Biochemist: The target is a colicin E3/pyocin S6 family cytotoxin from Bacillota, with this sequence: MRIFNVQKQESVVWKSFDSVRGTDRKSAGFGRDKRYYEWDHTHNDIEVYDNKGRHLGSMNPETGEMYKSKVEGRKIDI

The starting antibody Fv, with its heavy (HC) and light (LC) chains each numbered sequentially, is: VH: QVQLVQSGAEVKKPGASVKVSCETSGYTFIDGSLSWVRQAPGHGLEWMGWILFQTGFANYAQKLQGRVTMTTDTSTSTAYMELRSLRSDDTAVYYCARLPYFEKGRSYWGQGTLVTVSS VL: DIQMTQSPSSVSASVGDRVTITCRASQGIRNFLAWFQHKPGKAPKLLIYAASNLESGVPSRFSGSGSGTDFTLTISSLQPEDFATYYCQQSLTATRTFGQGTRLEIK

The two are predicted to dock like this:
């Protein structure tokens, strides 16, 4: 179910992140503070992952605030 | 432990600028935005804007657009709010804050910074 | 911007009383609403998030309800430490907004 109405192309929060070449993923920061972001088309929110690809929660695409807790064990390949 | 520690009180004359700092500790602050909120004496809380800590992208309240600048320094985990062309009605306590929503509450506030604007 | 209007602006009540404060949004905000308590000289304190969820460490006499545009904060039996100003805030859109506040005073 979609939670936020802003479209991916309209999210200034999403646009503020750096593109990751060859993917739909975004990033920001470096080292252990590096974060990865993926757009969630089901909820229209932003999934946030740490520098090792571990899920940290979900972000409101309009405010940049974390609004959902992490899903334990969820990861992405970095 | 999450903390927001703000710079000390300031006294300014009309037309001057003020820059308030907010030093954050705890890695969760880099995962989202940080807001600035003020309260003038006898008035309610006023949201001023937010900044994304990692990118420096900021969104300002419309009435303050053009007079306010928010920045971050990720190397020191510090956010800044600068308000220019000060007027007497800018006298207020200024807070930096991580504001809550939806699934996990938790809000974190700095201790507040009194800025007094008087001639 | 979404306007948040609180009622009443102030209320005078006694210890033990039940108090209800309302907040109305100018547009639907689903349950993206928080309630804060604010005492002079202190930072605001979160009471309720997502319209109805009690924040950790907040006494159970506080409760929130509502969705869409109409929301309430209820204090079931006032205690001396509850005399403060209460604010609602919407968190759905990029421009966050607070209600104007409701001052709760001892009668």
């Amino acid at each position: 179910m979609r939670i936020f109405n802003v479209q991916k192309q309209e999210s200034v929060v999403w646009k503020s992140f750096d593109s990751v070449r060859g993917t739909d993923r975004k990033s920001a920061g470096f080292g252990r503070d590096k974060r990865y972001y993926e757009w969630d088309h089901t909820h229209n929110d932003i999934e946030v992952y740490d520098n090792k690809g571990r899920h940290l929660g979900s972000m409101n695409p309009e405010t940049g605030e974390m609004y959902k807790s992490k899903v334990e064990g969820r990861k992405i390949d970095i | 432990q999450v903390q927001l520690v703000q710079s000390g009180a300031e006294v300014k004359k009309p037309g001057a600028s003020v820059k308030v700092s907010c030093e954050t500790s705890g890695y969760t602050f880099i995962d989202g935005s940080l807001s600035w909120v003020r309260q003038a004496p006898g008035h309610g809380l006023e949201w001023m804007g937010w900044i994304l800590f990692q990118t420096g992208f900021a969104n300002y309240a419309q009435k303050l657009q053009g007079r306010v600048t928010m920045t971050t320094d990720t190397s020191t985990s510090t956010a800044y709010m600068e308000l220019r062309s000060l007027r007497s009605d800018d006298t207020a306590v200024y807070y930096c804050a991580r504001l809550p929503y939806f699934e996990k509450g938790r809000s974190y506030w700095g201790q507040g910074t009194l800025v007094t604007v008087s001639s | 911007d979404i306007q948040m209007t609180q009622s009443p602006s102030s209320v005078s009540a006694s210890v033990g009383d039940r108090v209800t404060i309302t907040c109305r949004a100018s547009q639907g905000i689903r349950n993206f609403l928080a309630w804060f308590q604010h005492k002079p000289g202190k930072a605001p304190k979160l009471l309720i998030y997502a319209a109805s969820n009690l924040e950790s460490g907040v006494p159970s006499r506080f409760s929130g309800s509502g969705s869409g545009t109409d929301f309430t904060l209820t204090i079931s039996s006032l205690q001396p430490e509850d005399f403060a100003t209460y604010y609602c805030q919407q968190s759905l859109t990029a421009t966050r907004t607070f209600g104007q506040g409701t001052r709760l005073e001892i009668k």

All structures and binding outcomes here are computed predictions, not measurements.

What does LC p.Phe32Trp do in CDR-L1?

Structural biologist: Predicted affinity is about the same. Phenylalanine rests against target Ile3 and Phe4, while the larger tryptophan lies against Phe4 and Tyr67. Hydrogen bonds are both gained and lost elsewhere, so the changes may cancel. The starting design remains the baseline.

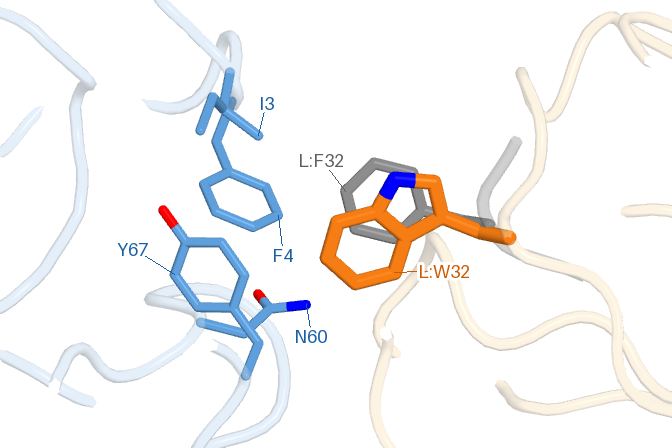
LC p.Phe32Trp is shown with the old side chain gray, the new one orange, and target Ile3, Phe4, Asn60 and Tyr67 blue. Each close-up shows one of several predicted models, with close polar atoms joined by dashes; the description keeps to bonds found in a majority of the models.

Biochemist: And LC p.Ala94Thr, in CDR-L3?

Structural biologist: It ranks about level with the baseline, so alanine stays. Packing against target Glu62 gives way to hydrogen bonds with that residue, apparently an even exchange.

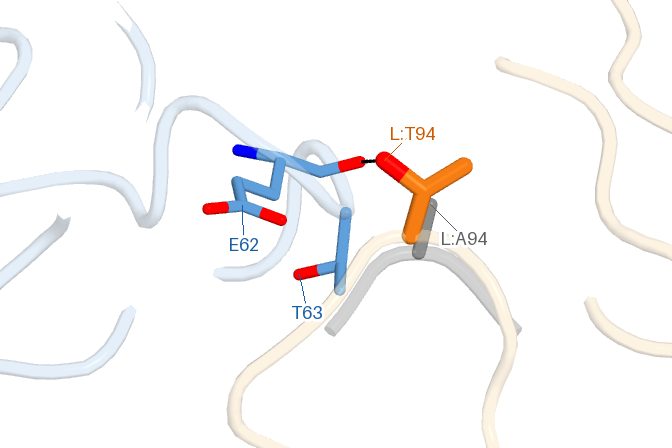
LC p.Ala94Thr is shown with target Glu62 and Thr63.

Biochemist: How does HC p.Leu52Val fare in CDR-H2?

Structural biologist: This mutant is predicted to bind worse and is dropped. Leucine reaches target Val13 and Gly64, whereas valine only grazes Gly64. Both are hydrophobic, so the shorter reach is the likely problem.

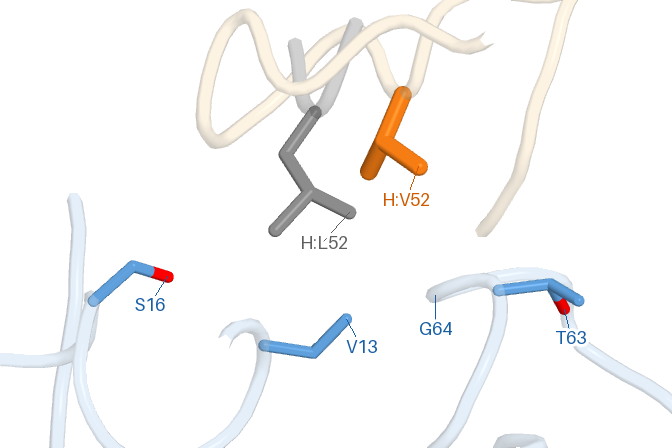
HC p.Leu52Val appears with target Val13, Ser16, Thr63 and Gly64.

Biochemist: What about HC p.Asp31Glu, in CDR-H1?

Structural biologist: Predicted affinity is essentially unchanged, and aspartate stays. Either acid forms a salt bridge with target Arg35 and lies against Arg35 and Met66. The longer glutamate also reaches target Val48, without evident benefit.

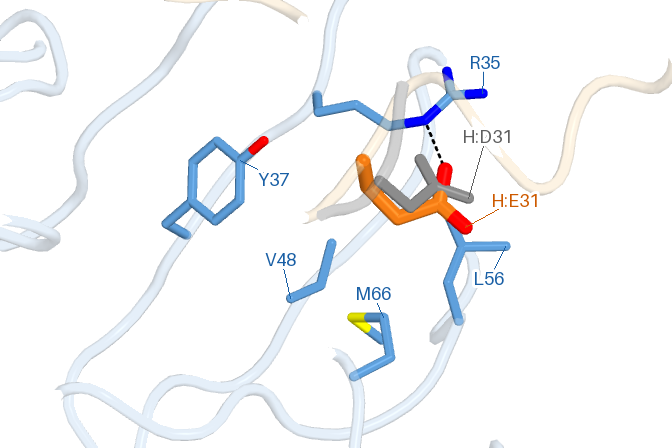
HC p.Asp31Glu is shown with target Arg35, Val48 and Met66.

Biochemist: What happens with HC p.Phe57Leu, in CDR-H2?

Structural biologist: Predicted affinity increases, and this mutant becomes the baseline. Leucine keeps the ring's contacts with target Val12 and Ser16 and adds Val13 on the same helix. Nearby, HC Leu52 shifts from target Val13 to Phe17, and HC Thr55 gains a hydrogen bond to target Ser16. A smaller, branched side chain may let the loop settle more snugly against the helix.

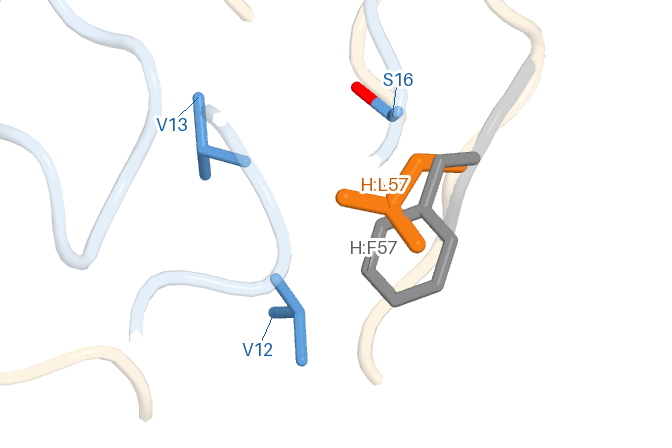
HC p.Phe57Leu appears with target Val12, Val13 and Ser16.

Biochemist: And HC p.Thr55Ala, in the same loop?

Structural biologist: That substitution is expected to hurt, so threonine stays. Alanine still touches target Ser16, but has no hydroxyl to hydrogen-bond with it and no longer reaches target Phe17. Either loss could contribute.

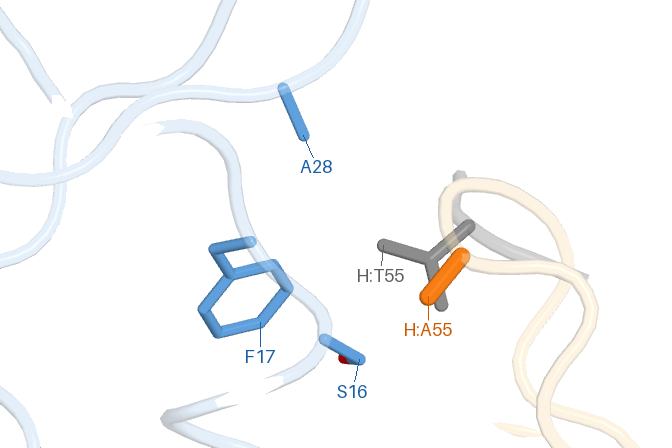
HC p.Thr55Ala is shown with target Ser16, Phe17 and Ala28.

Biochemist: What does HC p.Tyr101Val do in CDR-H3?

Structural biologist: It gives a better predicted binder and is carried into the baseline. Tyrosine contacts target Met66 and Tyr67, while valine keeps only Tyr67. Elsewhere, the backbone of LC Ala94 gains a hydrogen bond to target Glu62. Removing bulk may ease the fit of neighbouring loops, though the local contacts alone do not explain the gain.

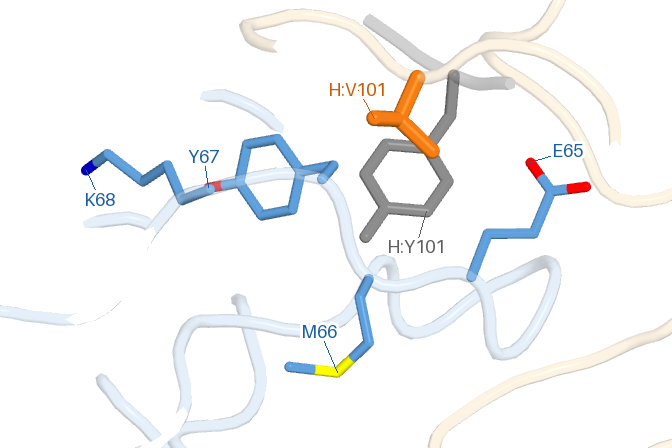
HC p.Tyr101Val appears with target Glu65, Met66, Tyr67 and Lys68.

Biochemist: How about LC p.Ala94Arg?

Structural biologist: The ranking hardly moves, and alanine is retained. Arginine forms a salt bridge with target Glu62 in place of alanine's packing and backbone hydrogen bond. The charge pair may simply repay what is lost.

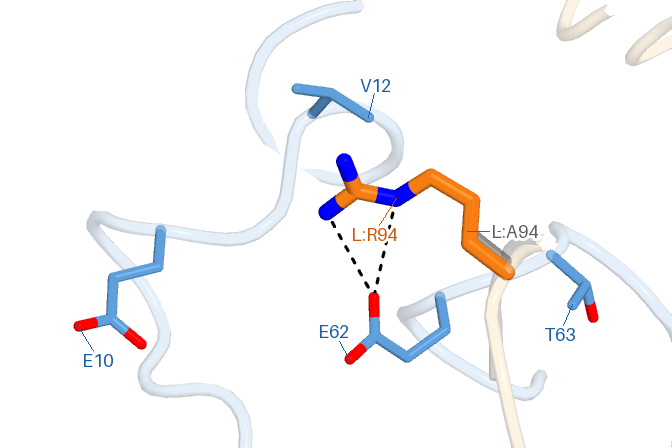
LC p.Ala94Arg is shown with target Glu10, Val12, Glu62 and Thr63.

Biochemist: What comes of HC p.Trp50Asp, in CDR-H2?

Structural biologist: Predicted affinity decreases sharply, so the baseline stands. Tryptophan lies against target Val13 and Thr63. Aspartate gives up both and puts a negative charge near target Glu65, which probably repels it. HC Ser33 also loses its hydrogen bonds to the target backbone at Thr63 and Gly64, bonding to Glu65 instead.

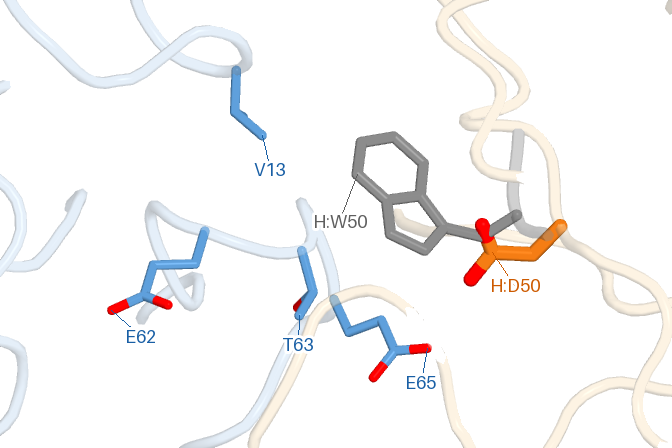
HC p.Trp50Asp appears with target Val13, Thr63 and Glu65.

Biochemist: And HC p.Asp31Tyr?

Structural biologist: This mutant ranks far lower and is discarded. Tyrosine keeps contact with target Arg35 and adds Leu56 and Met66, but the salt bridge to Arg35 is gone. Since glutamate is tolerated here, negative charge seems to matter more than extra packing.

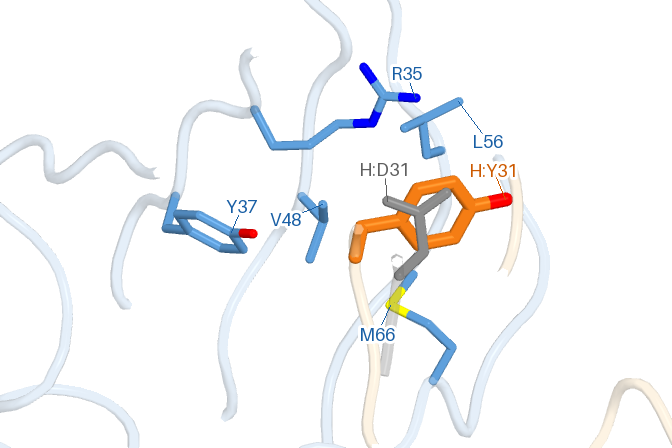
HC p.Asp31Tyr is shown with target Arg35, Leu56 and Met66.

Biochemist: What does LC p.Leu92Lys do in CDR-L3?

Structural biologist: It makes a poorer predicted binder and is not kept. Leucine sits against target Phe4, and its backbone hydrogen-bonds to target Asn60. Lysine loses both and only brushes target Ile3, Asn5, Asn60 and Glu62. HC Trp50 also loses contact with target Val13, though these losses need not be the cause.

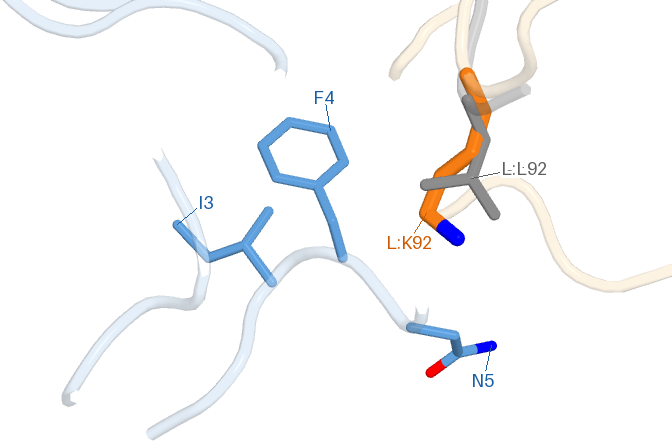
LC p.Leu92Lys appears with target Ile3, Phe4 and Asn5.

Biochemist: How does HC p.Thr55Gln compare with the baseline?

Structural biologist: It is predicted to bind much worse, so threonine remains. Glutamine keeps contact with target Phe17 but loses both the packing and the hydrogen bond at Ser16. HC Ser33 again trades its bonds to the target backbone for one to Glu65. Taken with alanine, this suggests the site suits a short polar side chain, and a longer one may displace its neighbours.

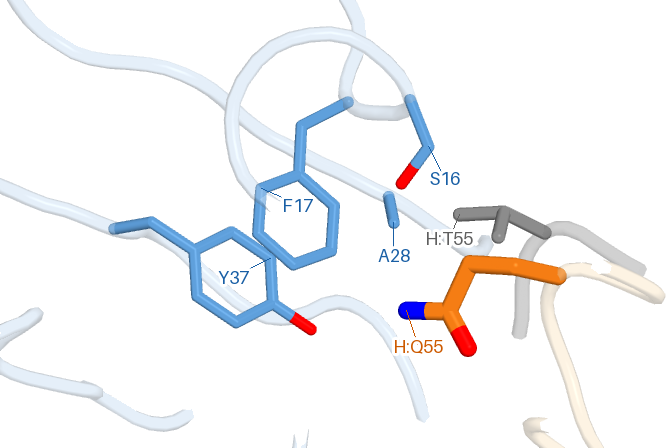
HC p.Thr55Gln is shown with target Ser16, Phe17, Ala28 and Tyr37.

Biochemist: What about HC p.Trp50Asn?

Structural biologist: Predicted affinity decreases, and tryptophan stays. Asparagine hydrogen-bonds to target Glu65 but loses the packing against Val13 and Thr63, and HC Ser33 once more lets go of the target backbone. The penalty is milder than with aspartate, which suggests that losing the large ring is costly and a negative charge adds to the cost.

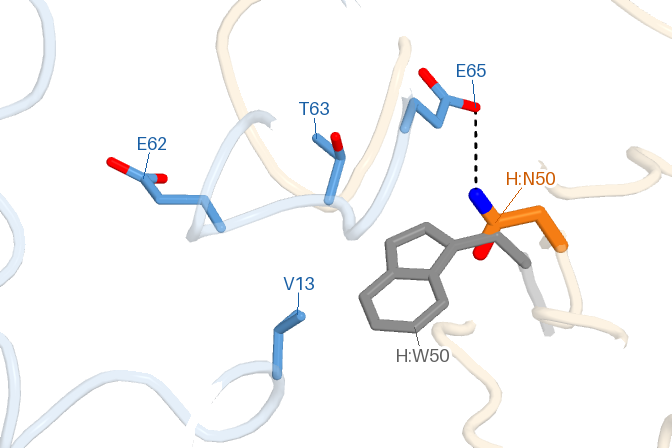
HC p.Trp50Asn appears with target Val13, Thr63 and Glu65.

Biochemist: And LC p.Arg30Asn, in CDR-L1?

Structural biologist: It ranks lower and is set aside. Arginine only skims target Met1, Arg2 and Ile3, and asparagine skims Ile3 alone. The backbone hydrogen bond between HC Ser33 and target Gly64 also disappears, but such faint local contacts offer no clear explanation.

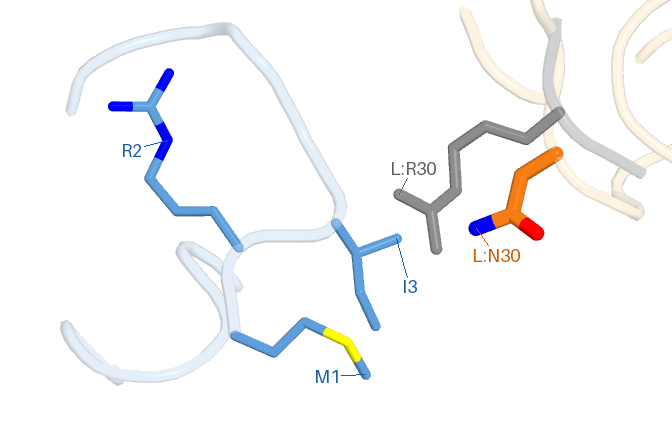
LC p.Arg30Asn is shown with target Met1, Arg2 and Ile3.

Biochemist: What happens with LC p.Leu92Arg?

Structural biologist: Predicted affinity increases greatly, and this mutant becomes the baseline. Arginine gives up leucine's contact with target Phe4 and the backbone hydrogen bond to Asn60, leaving only a glancing touch on Ile3. Elsewhere, HC Trp50 loses target Val13, LC Phe32 loses target Phe4, and LC Ala94 loses its hydrogen bond to target Glu62. The contacts do not explain the gain, and neither does positive charge alone, since lysine here is expected to hurt.

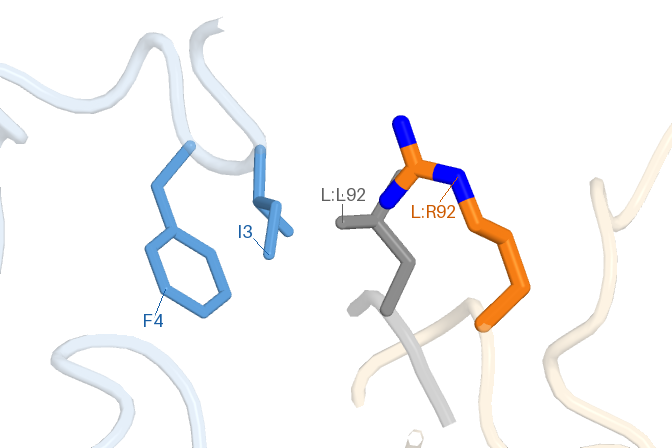
LC p.Leu92Arg appears with target Ile3 and Phe4.

Biochemist: Which design ranks highest overall?

Structural biologist: The one combining HC p.Phe57Leu, HC p.Tyr101Val and LC p.Leu92Arg. It is predicted to bind far better than the start, and its interface is modelled with confidence. Its sequence is: VH: QVQLVQSGAEVKKPGASVKVSCETSGYTFIDGSLSWVRQAPGHGLEWMGWILFQTGLANYAQKLQGRVTMTTDTSTSTAYMELRSLRSDDTAVYYCARLPVFEKGRSYWGQGTLVTVSS VL: DIQMTQSPSSVSASVGDRVTITCRASQGIRNFLAWFQHKPGKAPKLLIYAASNLESGVPSRFSGSGSGTDFTLTISSLQPEDFATYYCQQSRTATRTFGQGTRLEIK

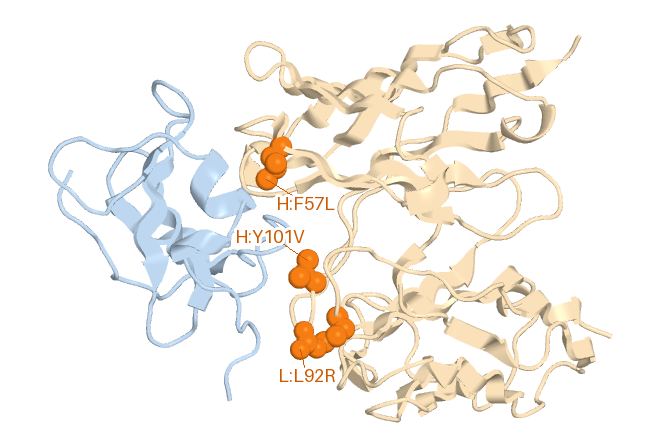
The whole final complex is shown with the target pale blue, the binder pale orange, and side chains that differ from the start as orange spheres.

Biochemist: So what does this target want from a binder?

Structural biologist: The predictions favor an interface carried mostly by the heavy chain. Around target Val12, Val13, Ser16 and Phe17, they prefer leucine to phenylalanine at HC 57, leucine to valine at HC 52, and threonine, with its short reach and hydroxyl, at HC 55. They favor an acid at HC 31 facing target Arg35, tryptophan at HC 50 against target Thr63, and compact valine at HC 101 beside target Tyr67.

The hydrogen bonds from HC Ser33 to the target backbone at Thr63 and Gly64 look worth preserving, since several poorer predicted binders lose them. LC Arg96 pairs with target Glu65 in both the starting and final designs, though neither it nor HC Ser33 is varied directly. Arginine is favored at LC 92 and LC 30 for reasons the contacts leave unclear, while the substitutions tried at LC 32 and LC 94 make little difference.

The predictions argue against lysine at LC 92 and against trimming HC Leu52 or HC Thr55. Above all, they disfavor trading the HC 31 salt bridge for packing, lengthening HC 55 to glutamine, and replacing HC Trp50 with an acid beside target Glu65.